How can an antibody grip a surface where greasy side chains lie right beside charged and polar ones? It must cover the hydrophobic groups while finding partners for any polar groups it cuts off from water. That is the problem posed by this target, a bacterial HTH arsR-type domain-containing protein. All structures and binding outcomes here come from computer prediction, and none has been measured.

Target: MNRVVTNIDDVATILKLLGDKTRLTMMALLDNKNCCVCELVEFFQMSQPAISQHLRKLKDAGLLNETKKAQWVFYSVNKEHEMYSLIQDILAHVPDQQEKLKELEEKGTRILCE

Starting antibody Fv: VH: QVQLTESGPGLVAPSQSLSITCTVSGFSDDEHIDHWVRQPPGKGLEWLVVIGIEGEKSYNSALKSRLSISKDNSKSQVFLKMNSLQTDDTAMYYCARTASMGYWGQGTTLTVSS VL: DIELTQSPATLSVTPGDSVSLSCRASQSVGAFLHWYQQKSHESPRLLIKYVIFLLSGIPSRFSGSGSGTDFTLSINSVETEDFGMYFCQQGFSEAYTFGGGTKLEIK

Predicted complex (target, then binder):
Amino acid sequence: MNRVVTNIDDVATILKLLGDKTRLTMMALLDNKNCCVCELVEFFQMSQPAISQHLRKLKDAGLLNETKKAQWVFYSVNKEHEMYSLIQDILAHVPDQQEKLKELEEKGTRILCE
Amino acid sequence: QVQLTESGPGLVAPSQSLSITCTVSGFSDDEHIDHWVRQPPGKGLEWLVVIGIEGEKSYNSALKSRLSISKDNSKSQVFLKMNSLQTDDTAMYYCARTASMGYWGQGTTLTVSS
Amino acid sequence: DIELTQSPATLSVTPGDSVSLSCRASQSVGAFLHWYQQKSHESPRLLIKYVIFLLSGIPSRFSGSGSGTDFTLSINSVETEDFGMYFCQQGFSEAYTFGGGTKLEIK
């Protein structure tokens, strides 16, 4: 079965966004788990403004869903995006981020906003 | 175990420059956010500068013209430089690691005196 | 820059008392508020990160609350080892800031 063909500009936009190491890792993490900004700051060891800037770029491209729960803002991958199958193909080549999450939990540095 | 150790000149004349080195051990990698913080005698804590894992830097707004930060991951070292020292720069200088400053060195005293 | 105002400046108590330390931000810092303890002649020690998350090894009598601009560190039944300085710190803006501190001392 052939995949749905989209225009070159849309594919190029996705590739530019995911060509950044931090954003690629974010997508790999968020495809499997909802995370709040605080969890991402701890995971990436980057400042809150830097994390929020990456999230904004992904959200503006329609790649993320944002959900508010109490004081927390959670992000997850928008699995309804028309190019989600392309994103999955890319992420299949990215190492599983669960081992790093486990390492942070064992050191007592991982937080859970829920 | 994790250890951060500051090394600096101790005594410096006014108008001179400060160079302090933070040596870090006990982390599995050096991909972490790092801070410098100072504390004048009998006073509170003053955040100076941070360097993130992408090389992004943010500075205390009042001091930014006099501060620089750098790191050498191959030696697990973080460096602070501060120019144009005055007597009110006399303080204990700390390095700290992680986004929430979960790890602190023991500090090194700087005295700025004629 | 975001100013953090801690109150009271000094809090004199007897061991066994329960206390609350206030930190008020000049503008919202969301949940990017941390609490540190500093005993005499020691480095600061992280107690609570992101308002409510207690670090491993910190006694459960410590807790944090608040959001936005108003934050509280609570100590239920103060022990003699708890006396010292307490600082709040915001990690929300590009220029991080500490509060002026609260001294917890024996009455």
């Amino acid at each position: 079965m052939n995949r749905v063909v989209t225009n070159i500009d849309d594919v190029a936009t996705i590739l530019k966004l995911l060509g950044d190491k931090t954003r690629l890792t974010m997508m790999a993490l968020l495809d499997n788990k909802n995370c709040c900004v605080c969890e991402l700051v701890e995971f990436f060891q980057m400042s809150q403004p830097a994390i929020s800037q990456h999230l904004r770029k992904l959200k503006d491209a329609g790649l993320l869903n944002e959900t508010k729960k109490a004081q927390w803002v959670f992000y997850s991958v928008n699995k309804e995006h028309e190019m989600y199958s392309l994103i999955q193909d890319i992420l299949a080549h990215v190492p599983d981020q669960q081992e790093k999450l486990k390492e942070l939990e064992e050191k007592g540095t991982r937080i859970l906003c829920e | 175990q994790v250890q951060l150790t500051e090394s600096g000149p101790g005594l410096v004349a006014p108008s001179q420059s400060l160079s302090i080195t933070c040596t870090v051990s006990g982390f599995s990698d050096d991909e972490h956010i790092d801070h410098w913080v100072r504390q004048p005698p009998g006073k509170g804590l003053e955040w100076l500068v941070v360097i993130g894992i992408e090389g992004e830097k943010s500075y205390n707004s009042a001091l930014k013209s006099r501060l620089s930060i750098s790191k050498d991951n191959s030696k697990s070292q973080v460096f602070l430089k501060m120019n144009s020292l005055q007597t009110d720069d006399t303080a204990m200088y700390y390095c700290a690691r992680t986004a929430s400053m979960g790890y602190w060195g023991q500090g090194t005293t700087l005295t700025v005196s004629s | 820059d975001i100013e953090l105002t801690q109150s009271p400046a000094t809090l004199s108590v007897t061991p066994g008392d329960s206390v609350s330390l206030s930190c008020r931000a000049s503008q919202s810092v969301g949940a990017f508020l941390h609490w540190y303890q500093q005993k005499s002649h020691e480095s600061p020690r992280l107690l609570i990160k992101y308002v409510i998350f207690l670090l491993s090894g910190i006694p459960s009598r410590f807790s944090g609350s608040g959001s936005g601009t108003d934050f509280t560190l609570s100590i239920n039944s103060v022990e003699t080892e708890d006396f010292g300085m307490y600082f709040c710190q915001q990690g929300f803006s590009e220029a991080y800031t500490f509060g002026g501190g609260t001294k917890l001392e024996i009455k």

Binder residues are labelled VH or VL, and unlabelled residues belong to the target. Numbering is sequential along each chain. The starting design is the first lead, and swaps carry forward only when a variant improves on the current lead.

Does the antibody bind better with serine in place of VL Lys49 and phenylalanine in place of VL Tyr50?

Prediction: No, far worse. VL Lys49 forms a salt bridge with Glu42 and hydrogen-bonds to the Thr109 backbone, while VL Tyr50 hydrogen-bonds to Glu42. Removing both the charge and the hydroxyl probably leaves that carboxylate poorly partnered, although the variant cannot be placed reliably enough to read its contacts.

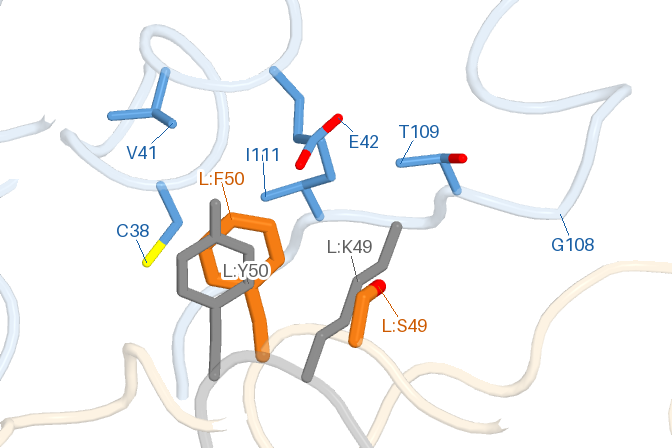
VL Lys49 to serine and VL Tyr50 to phenylalanine, with old side chains gray, new ones orange and target residues, including Glu42, Thr109 and Ile111, blue. Each close-up shows one of several predicted models, with close polar atoms joined by dashes; the text counts only contacts that most of the models share.

Would one anticipate weaker binding with tyrosine in place of VL Phe92?

Prediction: No, comparable binding is anticipated. Either ring rests against Gln48 from CDR-L3, and the added hydroxyl appears to contribute little.

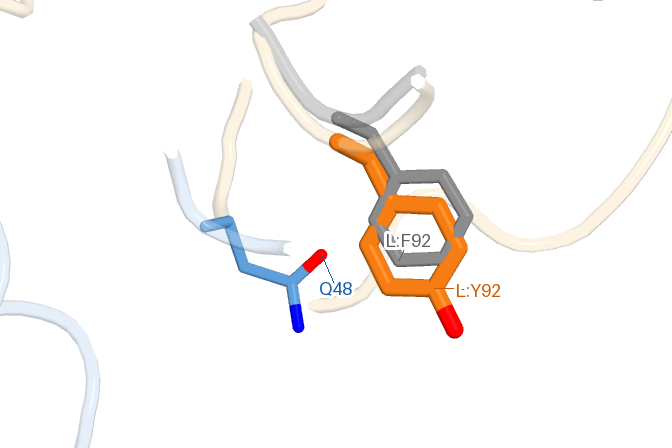
VL Phe92 to tyrosine, beside Gln48.

What, is the effect on binding of valine in place of VH Ile33 and serine in place of VH Thr98?

Prediction: Negative. In CDR-H1, valine touches Met46 as well as the original partner, Gln45. In CDR-H3, serine hydrogen-bonds to Gln45, which threonine only grazes. These apparent gains do not explain the decline.

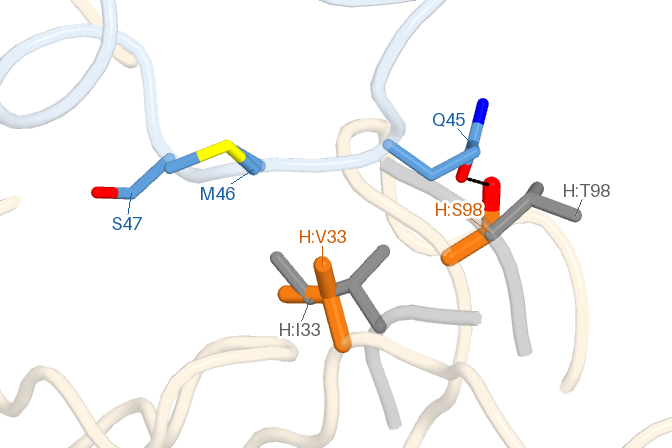
VH Ile33 to valine and VH Thr98 to serine, near Gln45, Met46 and Ser47.

Suppose threonine goes in place of VH Ile33. Is that an upgrade for binding?

Prediction: No, a downgrade. Packing against Gln45 gives way to a hydrogen bond with its backbone, and VH Ser100 gains one to Glu42. The new bonds may not repay the loss of a larger hydrophobic side chain.

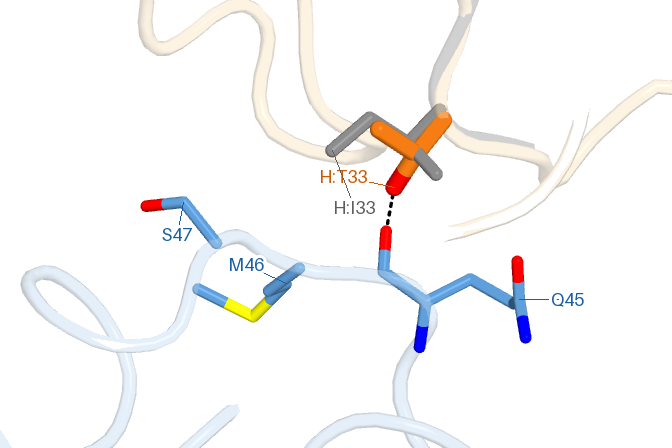
VH Ile33 to threonine, near Gln45, Met46 and Ser47.

Does aspartate in place of VH Thr98, with proline in place of VL Ser93, compromise binding?

Prediction: Yes, it does. The new residues sit more closely against Gln45 and Pro49, respectively, and VH Ser100 hydrogen-bonds to Glu42, but VH Ile53 and VH Glu54 let go of Met46. That loss or the cost of partly burying aspartate could matter, though neither swap is tested alone.

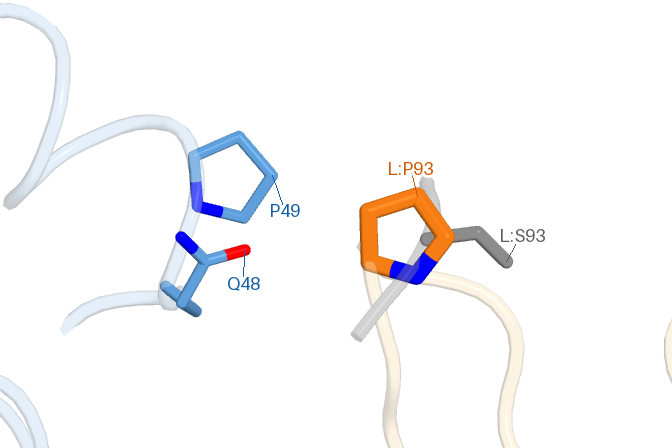
VL Ser93 to proline, beside Gln48 and Pro49.

Consider glutamine in place of VH Gly102 and valine in place of VL Ala31. Does the pair raise, lower or preserve binding?

Prediction: It raises it. In CDR-L1, valine reaches both Gln71 and Trp72, where alanine meets only Trp72. VH position 102 makes no lasting contact before or after. VH Ser100 gains a hydrogen bond to Glu42, while CDR-H2 loses contacts with Thr22 and Met46. Broader packing by valine is a plausible cause, but the credit belongs to the pair. This variant becomes the current lead.

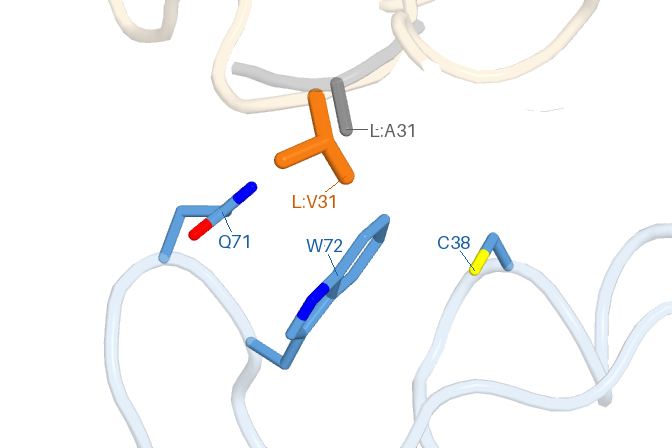
VL Ala31 to valine, near Cys38, Gln71 and Trp72.

Does the antibody bind better with threonine in place of VH Ile53 and tyrosine in place of VH Ser100?

Prediction: No, worse. Threonine turns a glancing CDR-H2 contact into a hydrogen bond with the Gln45 backbone. Tyrosine keeps serine's bond to Glu42 and also leans on it. However, VL Tyr50 loses its hold on Glu42, and VH Ala99 its backbone bond to Gln45, suggesting that the bulky ring displaces existing partners.

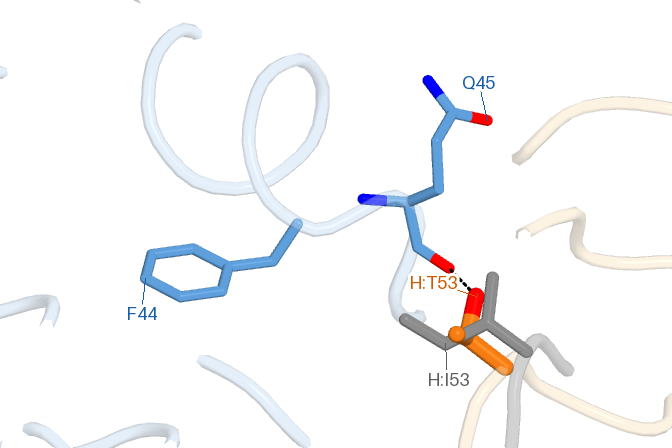
VH Ile53 to threonine, beside Phe44 and Gln45.

Would one anticipate weaker binding with glutamate in place of VL Lys49?

Prediction: Yes, weaker binding is anticipated. This framework position trades its salt bridge with Glu42 and packing on Ile111 for contact with Thr109 and a negative charge close to Glu42. Replacing attraction with repulsion is the likely cost.

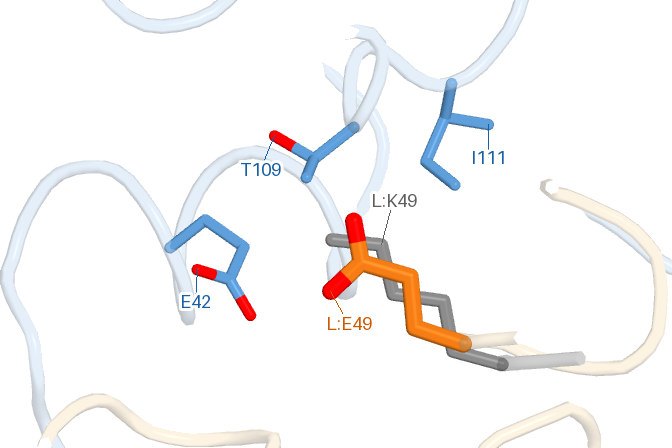
VL Lys49 to glutamate, near Glu42, Thr109 and Ile111.

How does asparagine in place of VH Asp30 affect binding?

Prediction: Neutral. Neither residue keeps contact with the target from this CDR-H1 position, so its charge seems unimportant. VH His32 settles against Gln45 without evident benefit.

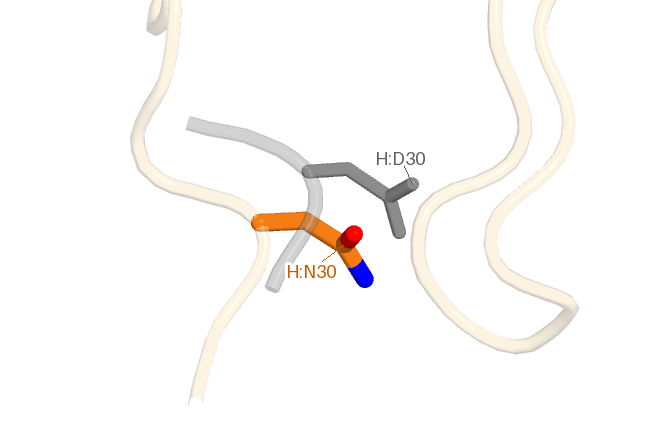
VH Asp30 to asparagine, with no target residue close enough to draw.

Suppose methionine goes in place of VH Ile33. Is that an upgrade for binding?

Prediction: Yes, an upgrade. Methionine keeps the packing on Gln45 and Met46 and adds a hydrogen bond from its own backbone to Gln45. Elsewhere, VL Ser67 meets Gln71. Unlike isoleucine, valine and threonine, methionine has no branch beside the backbone, which may allow a closer fit. The swap joins the current lead.

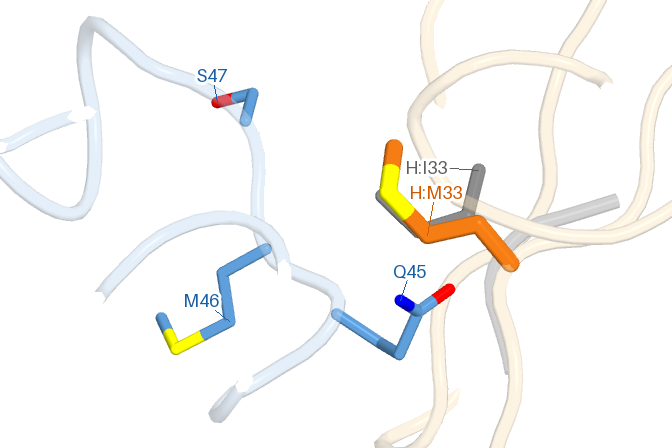
VH Ile33 to methionine, near Gln45, Met46 and Ser47.

Does tyrosine in place of VH His32, with histidine in place of VL Phe53, compromise binding?

Prediction: No, it matches the current lead. Tyrosine lies against Gln45, which the old residue only brushes. In CDR-L2, the new histidine keeps Ile111 but exchanges packing on Trp72 and Leu112 for a hydrogen bond to the Leu112 backbone. CDR-H3 adds bonds to the Lys107 and Gly108 backbones. Gains and losses may cancel.

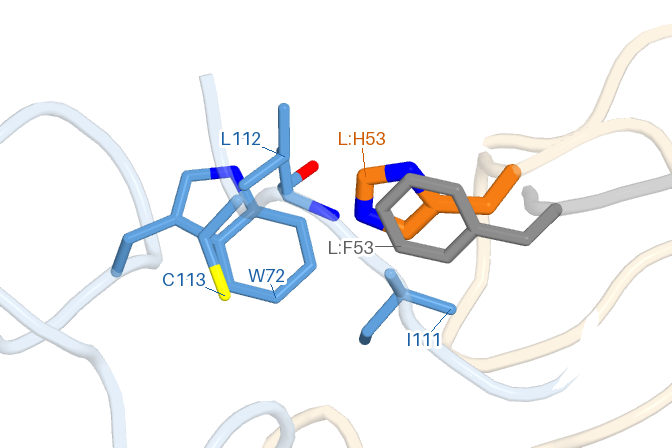
VL Phe53 to histidine, among Trp72, Ile111, Leu112 and Cys113.

Consider leucine in place of VL Phe32 and isoleucine in place of VL Tyr50. Do they raise, lower or preserve binding?

Prediction: They lower it greatly. VL Phe32 covers Val37, Cys38, Val41 and Gln48, whereas leucine retains only Gln48. Isoleucine touches Cys38, Trp72 and Ile111 but cannot supply tyrosine's hydrogen bond to Glu42. Hydrophobicity alone seems a poor substitute for this pair of aromatic residues.

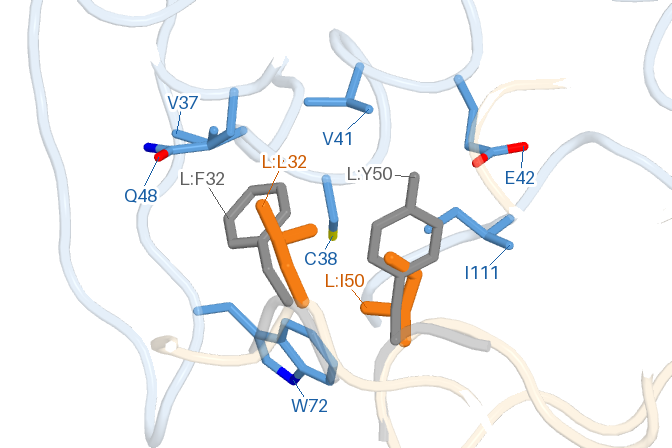
VL Phe32 to leucine and VL Tyr50 to isoleucine, near Val37, Cys38, Val41 and Glu42.

Does the antibody bind better with serine in place of VH Thr98 and tryptophan in place of VL Phe53?

Prediction: No, about the same. Serine, like threonine, only skims the target. Tryptophan lies on Thr109 and Arg110 instead of Trp72, Ile111 and Leu112, and VL Tyr50 loses Ile111. VL position 53 appears to accommodate different rings through different contacts.

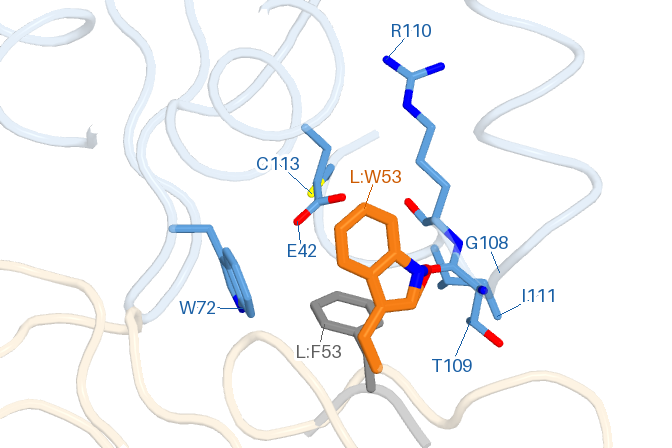
VL Phe53 to tryptophan, near Trp72, Thr109, Arg110 and Ile111.

Would one anticipate weaker binding with threonine in place of VH Ser100 and isoleucine in place of VL Phe32?

Prediction: Yes, much weaker binding is anticipated. Threonine loses the hydrogen bond to Glu42, and isoleucine keeps Gln48 but leaves Val37, Cys38 and Val41. Both variants lacking VL Phe32 fare very badly, which points to its ring, although each includes another swap that removes a bond to Glu42.

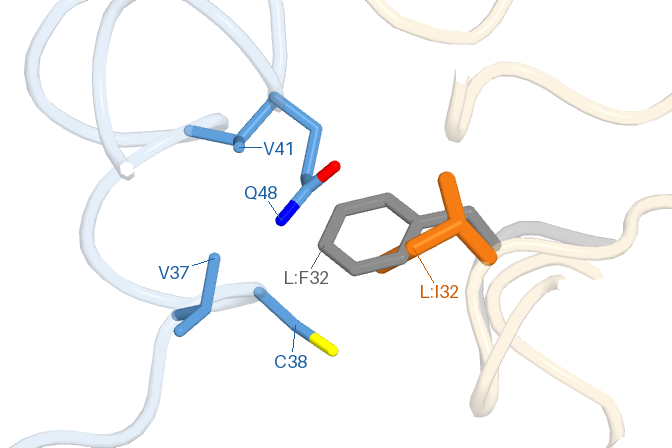
VL Phe32 to isoleucine, near Val37, Cys38, Val41 and Gln48.

What, is the effect on binding of isoleucine in place of VH Glu31?

Prediction: Neutral. Both residues hardly reach Gln45, which may explain why such different chemistry is tolerated. A new hydrogen bond from VH Ser28 to Lys107 brings no clear advantage.

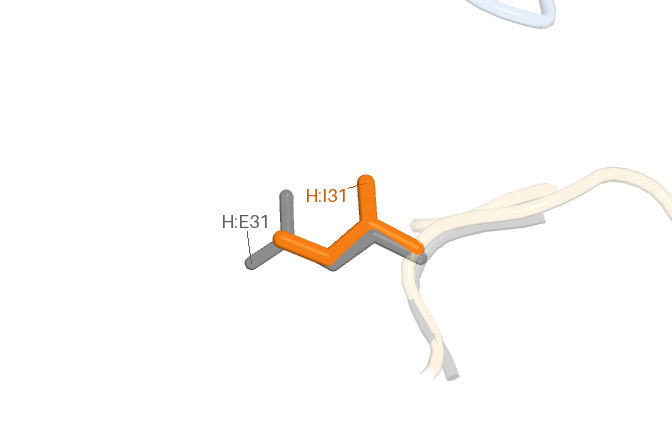
VH Glu31 to isoleucine, with no target residue near enough to show.

Suppose tyrosine goes in place of VH His32 and phenylalanine in place of VH Tyr103. Is that an upgrade for binding?

Prediction: Yes, an upgrade. VH Tyr32 firms up a faint contact with Gln45. In CDR-H3, VH Phe103 rests on Lys107, where the old tyrosine has no stable contact. VH Val2 and VH Phe27 also close around Lys107, and the VH Gly26 backbone hydrogen-bonds to it. This plausibly suits lysine's long hydrocarbon stem and polar tip, though neither swap is tested alone. Both are kept.

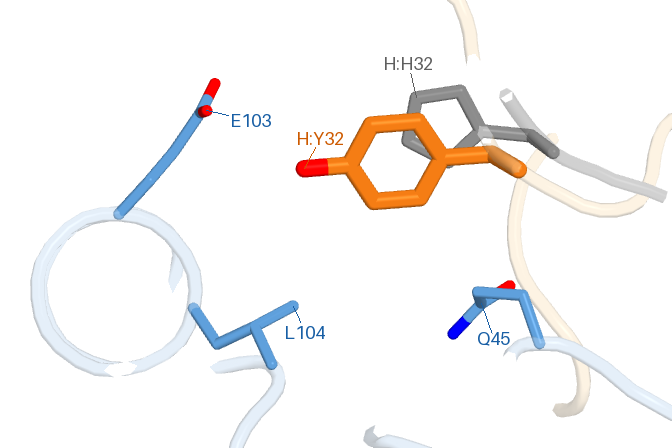
VH His32 to tyrosine, near Gln45, Glu103 and Leu104.

This last variant is the best overall, and is predicted to bind far better than the start, with a confidently modelled interface. It carries VH Tyr32, VH Met33, VH Gln102, VH Phe103 and VL Val31. In this complex, the initially idle VH Gln102 hydrogen-bonds to Thr109 and the Lys107 backbone.

Final design: VH: QVQLTESGPGLVAPSQSLSITCTVSGFSDDEYMDHWVRQPPGKGLEWLVVIGIEGEKSYNSALKSRLSISKDNSKSQVFLKMNSLQTDDTAMYYCARTASMQFWGQGTTLTVSS VL: DIELTQSPATLSVTPGDSVSLSCRASQSVGVFLHWYQQKSHESPRLLIKYVIFLLSGIPSRFSGSGSGTDFTLSINSVETEDFGMYFCQQGFSEAYTFGGGTKLEIK

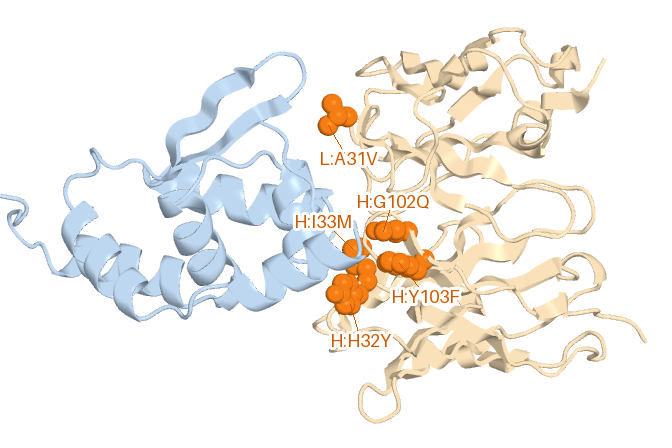
The whole final complex, with the target pale blue, the binder pale orange and side chains that differ from the start as orange spheres.

The predictions favor a binder that surrounds Glu42 with complementary partners: a positive charge at VL 49, a tyrosine at VL 50 and a small serine at VH 100. Beside them, they favor an aromatic ring at VL 32 over Val37 and Cys38, and a flexible hydrophobic side chain at VH 33 against Gln45 and Met46. Paired swaps also support valine at VL 31 by Trp72, tyrosine at VH 32 by Gln45, and glutamine and phenylalanine at VH 102 and VH 103 by Lys107.

Other rings appear acceptable at VL 53 and VL 92, and neither VH 30 nor VH 31 seems to need its charge. The predictions argue against a negative charge beside Glu42, aliphatic replacements for the rings at VL 32 and VL 50, and short branched residues at VH 33. They also caution against judging a swap by its new hydrogen bonds alone, since several variants gain them and still fare worse.